The target is a cullin neddylation domain-containing protein from Anisakis simplex, possibly just one domain of it. The site was a mostly helical surface mixing aromatic, aliphatic and charged side chains, and the binder was a nanobody. All structures and binding outcomes here came from a predictive model, and none was measured experimentally.

Target sequence: MQNGKEQNRGRINLIGRLQLSTEPSHQAEHDDIIALRVFRIQEAIVKVMKVRKKCQSAQLQTELIELLKHMFQPSRKLIKEQIEWLIENRFIARDPSDFNTFLYVS

Starting nanobody: QVQLQESGGGLVQAGGSLRLSCKASGITFRDYDMTWYRQAPGKERELVALISTSGKTTTVDSVKGRFTISRDNVQNTVYLEMNNLKPEDTAVYYCNAARLSSTRSYWGQGTQVTVSS

Modelled complex:
């Protein structure tokens, strides 16, 4: 159970550029696109980490871009946000001896 | 308090069907993207399907055409309709509720699905 005082960052980090804030149907379509992309990024991270068991951040970013390029170009920021979520939910962990290295959790 | 409660699991013959439900309380359900995950014995947790707040869906390739995710915002429930079940679908199935651009999410306790050959 996460505490109720944890700040939700809202959408500024994901859709902080120009938004069509006055047209709910365009916002809903944009939010759908991001949700679907998040699903694919999470899937890809777990797939790569399951194979590698241990992987540096730069290597993971490169592999994710290659895996996903046929569907969309993932932003580095969105990838980092999904990595953080997967750590929080114990799909992966940081290497205690090297903060920029991730470990697969099984 | 937030609670996600999965149900509908059980033992089923290969080729059979099951419908999983996940009822949510303590959240404004319509504001959450809902995702099903599963974890098989001796295997890692994996994504299965997502339904967005507006009802858009996606599934992993291994269940495409066999599993359908849906939601009922009146009953605060997400469903996973599983058809043509295979032994490799045997797993504990979990639902997850998350808001876009937040690292906070909620998990259910899971429901067991066992597919016998």
């Amino acid at each position: 159970m996460q505490n109720g005082k944890e700040q939700n960052r809202g959408r500024i980090n994901l859709i902080g550029r120009l938004q069509l804030s006055t047209e709910p149907s365009h916002q809903a379509e944009h939010d759908d696109i991001i949700a679907l992309r998040v699903f694919r990024i999470q899937e890809a991270i777990v797939k790569v980490m399951k194979v590698r068991k241990k992987c540096q951040s730069a290597q993971l970013q490169t592999e994710l871009i290659e895996l996903l390029k046929h569907m969309f170009q993932p932003s580095r920021k969105l990838i980092k946000e999904q990595i953080e979520w997967l750590i929080e939910n114990r799909f992966i962990a940081r290497d205690p001896s090297d903060f920029n290295t991730f470990l697969y959790v099984s | 308090q937030v609670q996600l409660q999965e149900s509908g699991g059980g033992l089923v013959q290969a080729g059979g069907s099951l419908r999983l439900s996940c009822k949510a309380s303590g959240i404004t359900f319509r504001d959450y993207d809902m995702t099903w995950y599963r974890q098989a014995p001796g295997k890692e947790r994996e994504l299965v399907a997502l339904i967005s707040t507006s009802g858009k869906t996606t599934t992993v390739d291994s269940v495409k055409g066999r599993f359908t995710i849906s939601r009922d915002n009146v009953q605060n429930t997400v469903y996973l309709e599983m058809n043509n079940l295979k032994p490799e679908d045997t797993a504990v199935y979990y639902c997850n509720a998350a808001r876009l651009s937040s690292t906070r999410s909620y998990w259910g306790q899971g429901t067991q699905v066992t597919v016998s050959s």

Numbering runs sequentially along each chain rather than following an antibody scheme. Every change was made in the nanobody and compared with the reference, meaning the best design up to that point.

The first mutant was Ser105Ala in CDR3, where the serine rested against target Trp85 and hydrogen-bonded to it. It was predicted to bind far worse. Alanine kept the packing but lost the bond, suggesting that the hydroxyl mattered.

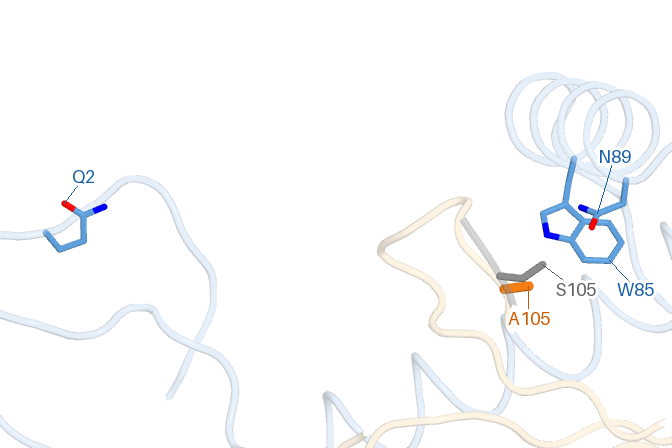
Ser105Ala near target Trp85 and Asn89, with the old side chain gray, the new one orange and target residues blue. Dashes in these pictures mark polar contacts in a single prediction; a bond that most other predictions lack is treated as absent in the text.

Arg104Ser changed the neighbouring residue, which had no consistent contact with the target. It came out far behind in the prediction, with no reliable binding pose. The contacts did not explain why.

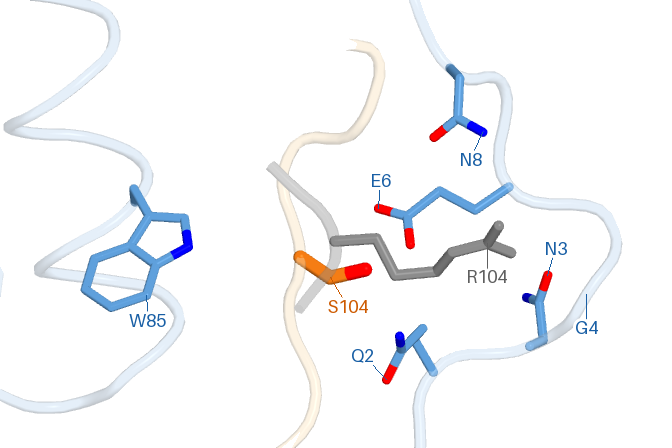
Arg104Ser overlaid on the reference pose, near target Glu6 and Trp85.

Ser105Phe put an aromatic ring in place of the serine bonded to target Trp85. Predicted binding was much worse, and the model could not place the nanobody convincingly. Phenylalanine lacks the hydroxyl and may also have been too bulky.

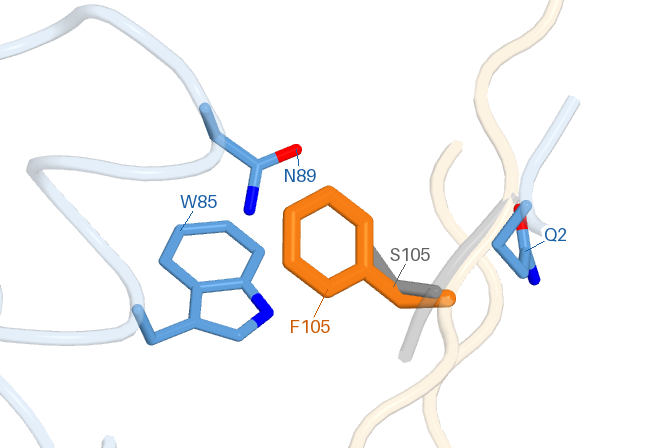
Ser105Phe overlaid on the reference pose, near target Trp85 and Asn89.

In CDR2, Thr58Leu replaced a threonine that lay against target Leu36 and Phe39 and hydrogen-bonded to target Arg40. This mutant fell well behind in the prediction. Its pose was uncertain, plausibly because leucine could offer the hydrophobic contact but not the bond.

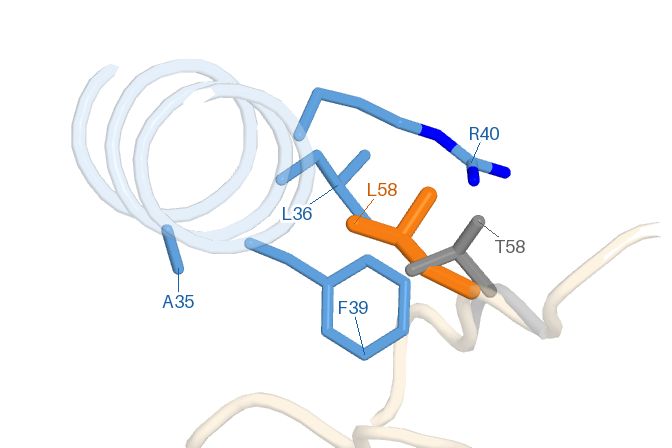
Thr58Leu overlaid on the reference pose, near target Leu36, Phe39 and Arg40.

Thr59Arg altered a CDR2 residue whose backbone bonded to target Arg40. It was predicted to bind far worse and gave no dependable pose. A backbone bond can survive a substitution, so the added bulk or positive charge near that arginine may have been responsible.

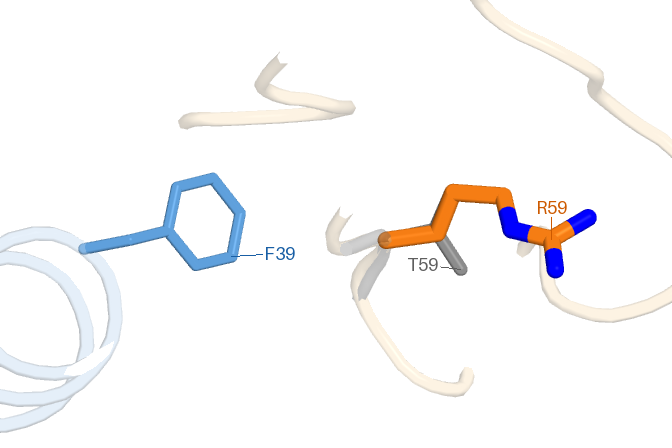
Thr59Arg overlaid on the reference pose, near target Phe39.

Arg104Gly removed the CDR3 side chain that had no lasting hold on the target. The prediction put it far behind, without a trustworthy pose. Together with the serine result, this hinted that arginine helped shape the loop.

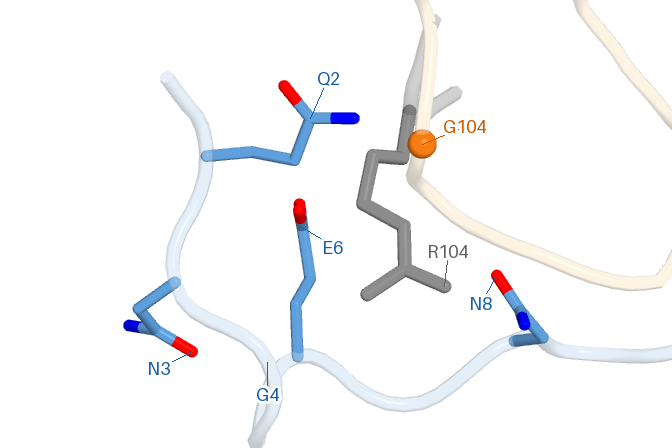
Arg104Gly overlaid on the reference pose, near target Gln2, Glu6 and Asn8.

Leu50Pro changed a CDR2 leucine that leaned on target Phe39. It was predicted to bind much worse, and no convincing complex emerged. Proline has less reach and no backbone NH, so it may have disturbed both the packing and the local strand.

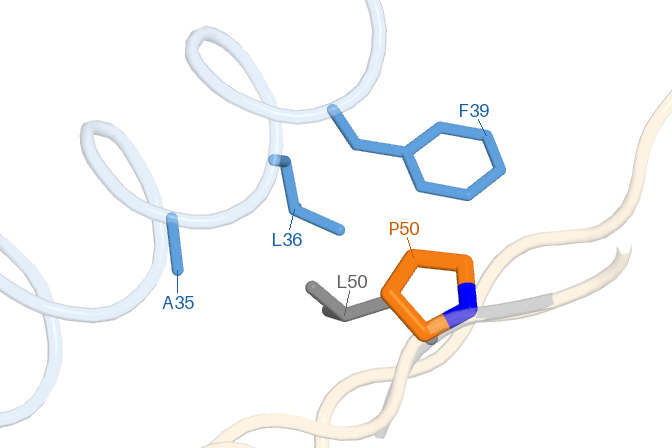
Leu50Pro overlaid on the reference pose, near target Ala35, Leu36 and Phe39.

Thr103Asp introduced a negative charge at a CDR3 position that only grazed target Trp85. It came out far behind in the prediction, with an unresolved pose. One possibility is that a carboxylate was poorly suited to a surface bearing tryptophan and glutamates.

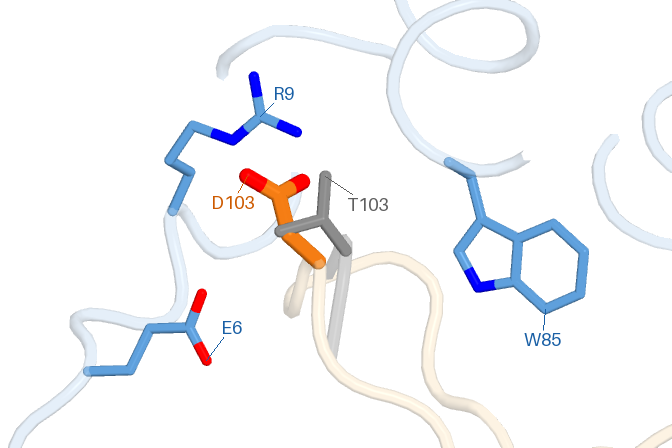
Thr103Asp overlaid on the reference pose, near target Glu6, Arg9 and Trp85.

Thr103Trp put a large aromatic at that same lightly engaged position. This mutant was predicted to bind better and became the reference. Its backbone now bonded to target Trp85, and nanobody Leu50 gained contact with target Ala35. Since the new bond came from the backbone, the ring may have helped indirectly by settling the loop.

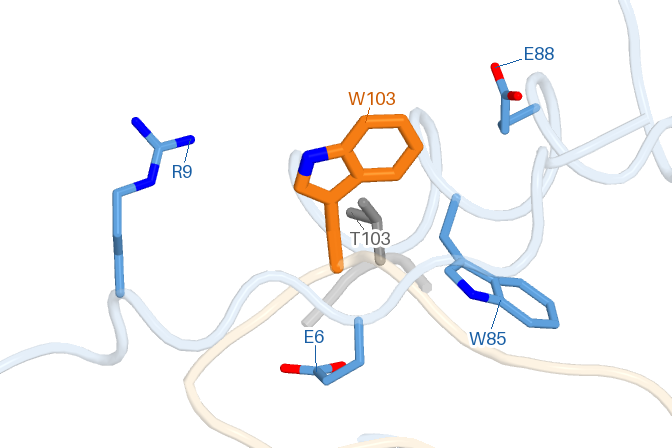
Thr103Trp near target Arg9, Trp85 and Glu88.

Thr58Val swapped hydroxyl for methyl in the threonine touching target Leu36, Phe39 and Arg40. Predicted binding was far worse. Valine still met Leu36 and Phe39, but the pose moved and the bonds from nanobody positions 58 and 59 to Arg40 disappeared. Nanobody Thr35 also left target Phe39, and Leu50 left target Ala35. With the shape nearly unchanged, the missing hydroxyl was the likely cause.

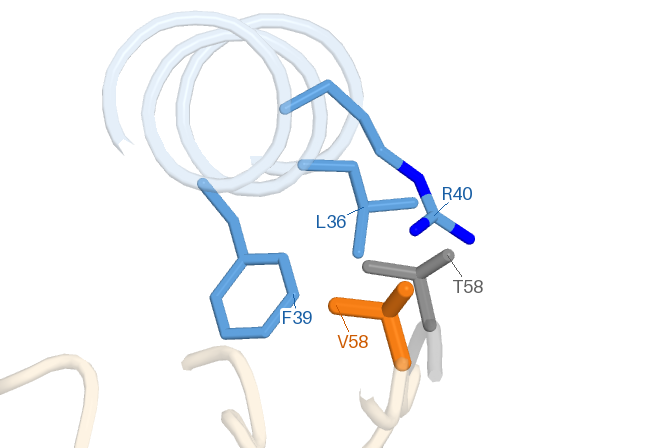
Thr58Val near target Leu36, Phe39 and Arg40.

Tyr106Gly removed a CDR3 ring that made no regular target contact. It finished far behind in the prediction. Glycine made none either, but the nanobody shifted, losing the packing of its Thr35, Leu100 and Ser105 against target Phe39, Asp31 and Trp85, respectively. The tyrosine probably braced the loop.

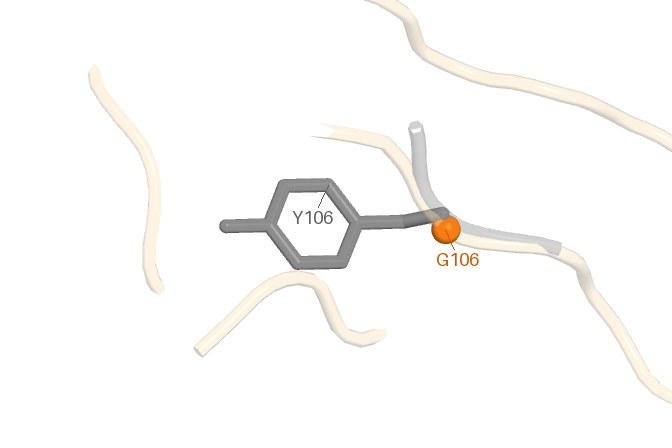
Tyr106Gly with the old binder overlaid on the new pose and no target residue close enough to draw.

Ser54Gly changed a CDR2 serine that hydrogen-bonded to target Asp32. It came out ahead in the prediction and was carried forward alongside Trp103. Glycine bonded to Asp32 through its backbone, and its conformational freedom may have let the turn fit more comfortably around the carboxylate.

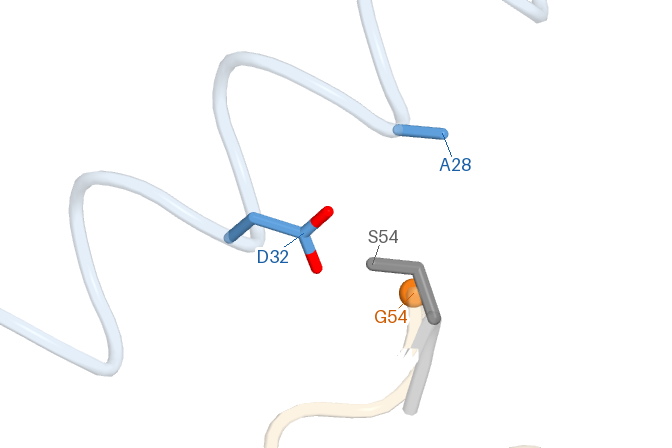
Ser54Gly near target Ala28 and Asp32.

Lys56Asn replaced the CDR2 lysine lying against target Asp32. It was predicted to bind worse. Asparagine did form a hydrogen bond to Asp32, but this apparently did not make up for losing the long, positive side chain beside an acid.

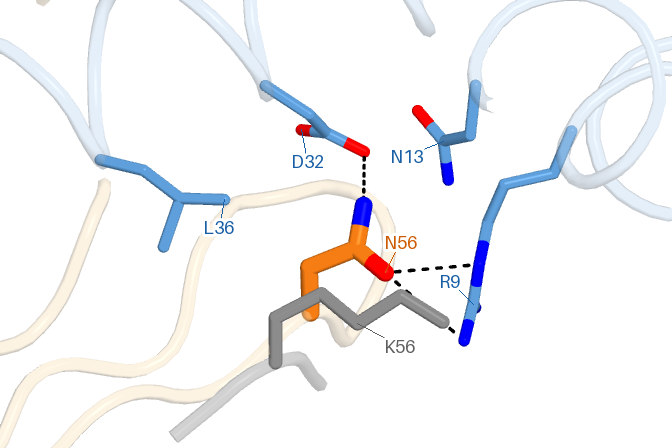
Lys56Asn near target Asp32 and Leu36.

Leu50Phe enlarged a leucine that by then touched target Ala35, Leu36 and Phe39. The prediction placed it far behind. The ring kept Leu36 and Phe39 but lost Ala35, and the pose moved. In the nanobody framework, Glu44 lost its salt bridge and packing with target Lys50, while Leu47 separated from target Glu43. Like proline, phenylalanine seemed the wrong shape for this space.

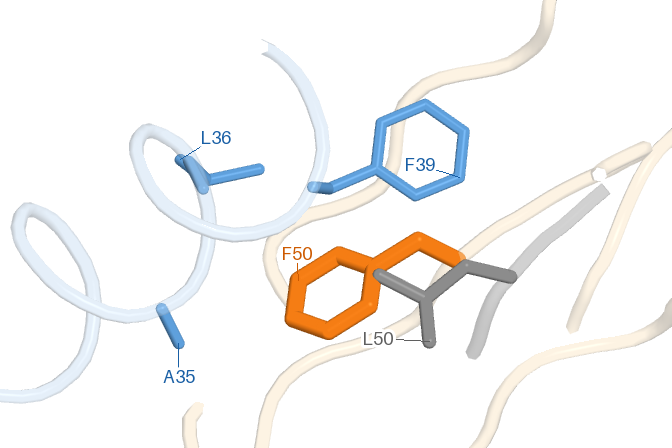
Leu50Phe near target Ala35, Leu36 and Phe39.

Thr58Tyr placed a phenol where threonine met target Leu36, Phe39 and Arg40. It was predicted to bind much worse, with no credible pose. Taken with leucine and valine, this suggested that the position needed a hydroxyl held close to the backbone.

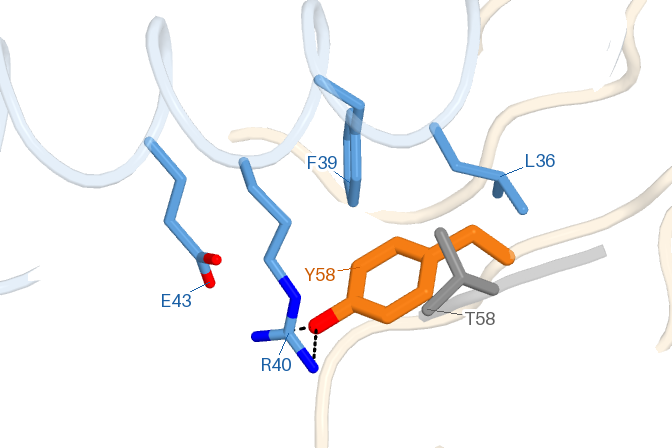
Thr58Tyr near target Leu36, Phe39, Arg40 and Glu43.

In CDR1, Asp33Tyr replaced an aspartate that just brushed target Ala35. Predicted binding was better, and this became the reference. Tyrosine covered target Ala35 and Val38, a nonpolar patch that probably suited a ring better than a charge. Nanobody Tyr37 gained packing against target Gln42, and Lys56 picked up target Leu36 as Leu50 let go of it.

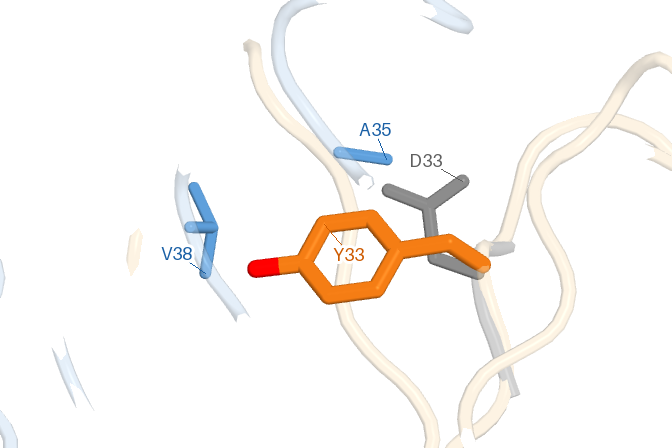
Asp33Tyr near target Ala35 and Val38.

Tyr33Phe removed the hydroxyl from that ring over target Ala35 and Val38. It came out about level in the prediction, so tyrosine stayed. Phenylalanine kept only Ala35. Nanobody Tyr37 lost its packing against target Gln42, while Trp103 regained a backbone bond to target Trp85 that had lapsed in the reference. The ring seemed to matter more than its hydroxyl.

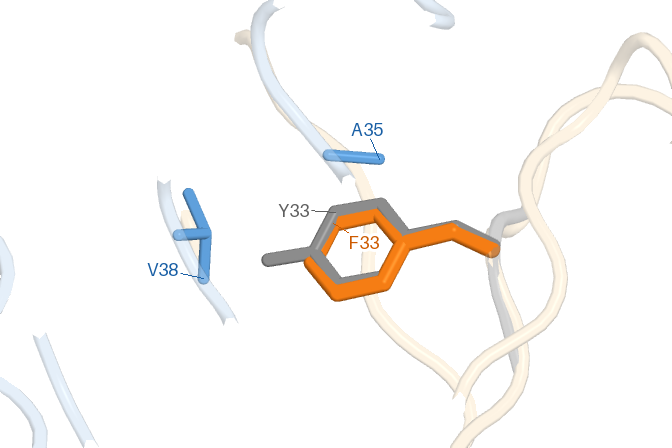
Tyr33Phe near target Ala35 and Val38.

Ser105Glu put an acid in place of the serine that touched and bonded to target Trp85. It was predicted to bind far worse, leaving no reliable pose. Glutamate can accept hydrogen bonds, but this result and those for alanine and phenylalanine pointed to a need for something both small and polar.

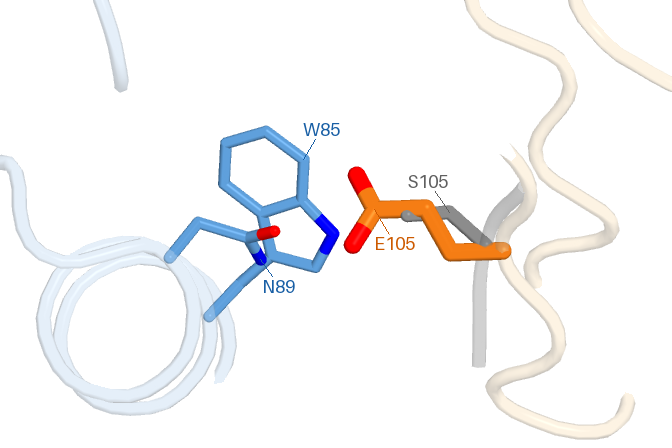
Ser105Glu overlaid on the reference pose, near target Trp85 and Asn89.

Thr57Tyr enlarged a CDR2 residue in marginal contact with target Leu36. Predicted binding was about the same, and the reference was kept. Tyrosine also only skimmed Leu36, so its bulk apparently found little to do. Nanobody Lys56 and Ser105 lost their packing against target Leu36 and Trp85, respectively.

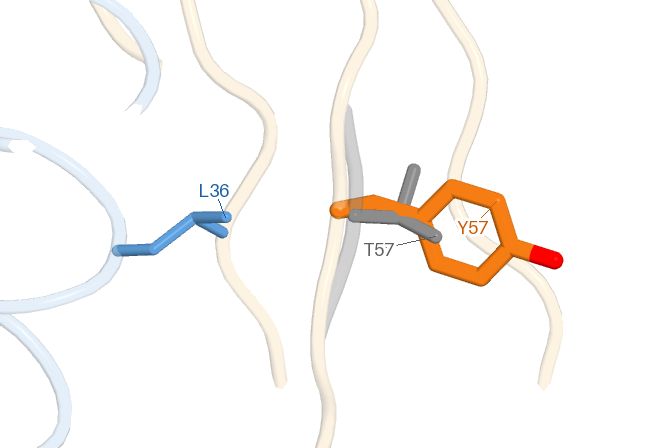
Thr57Tyr near target Leu36.

The best design overall was Asp33Tyr + Ser54Gly + Thr103Trp, which was predicted to bind far better than the starting nanobody and had a confidently modelled interface. In that model, nanobody Trp103 rested against target Glu81.

Final nanobody: QVQLQESGGGLVQAGGSLRLSCKASGITFRDYYMTWYRQAPGKERELVALISTGGKTTTVDSVKGRFTISRDNVQNTVYLEMNNLKPEDTAVYYCNAARLSSWRSYWGQGTQVTVSS

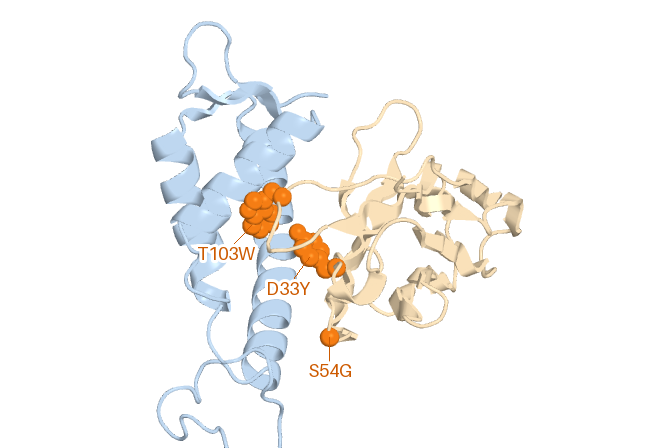
The final complex, with the target pale blue, the binder pale orange and the side chains that differ from the start shown as orange spheres.

Along the target helix carrying Asp32 and Phe39, the predictions favored an aromatic at nanobody position 33 over target Ala35 and Val38, leucine at 50 against Phe39, and threonines at 58 and 59 for target Arg40. Around Asp32, they favored glycine at 54 and lysine at 56. Near target Trp85, they favored serine at 105 and tryptophan at 103, with nanobody Arg104 and Tyr106 retained despite their lack of stable contacts.

The framework also carried much of the modelled interface, though it was never varied. Nanobody Tyr37, Arg45 and Trp107 together engaged target Gln42, Trp85, Asn89 and Phe91, Leu47 and Val60 lay against target Phe39, and Glu44 paired with target Lys50.

On the nanobody, the predictions argued against removing or moving the short hydroxyls at 58 and 105, placing acids at 103 or 105, using proline or phenylalanine at 50 or arginine at 59, and trimming the CDR3 side chains at 104 and 106.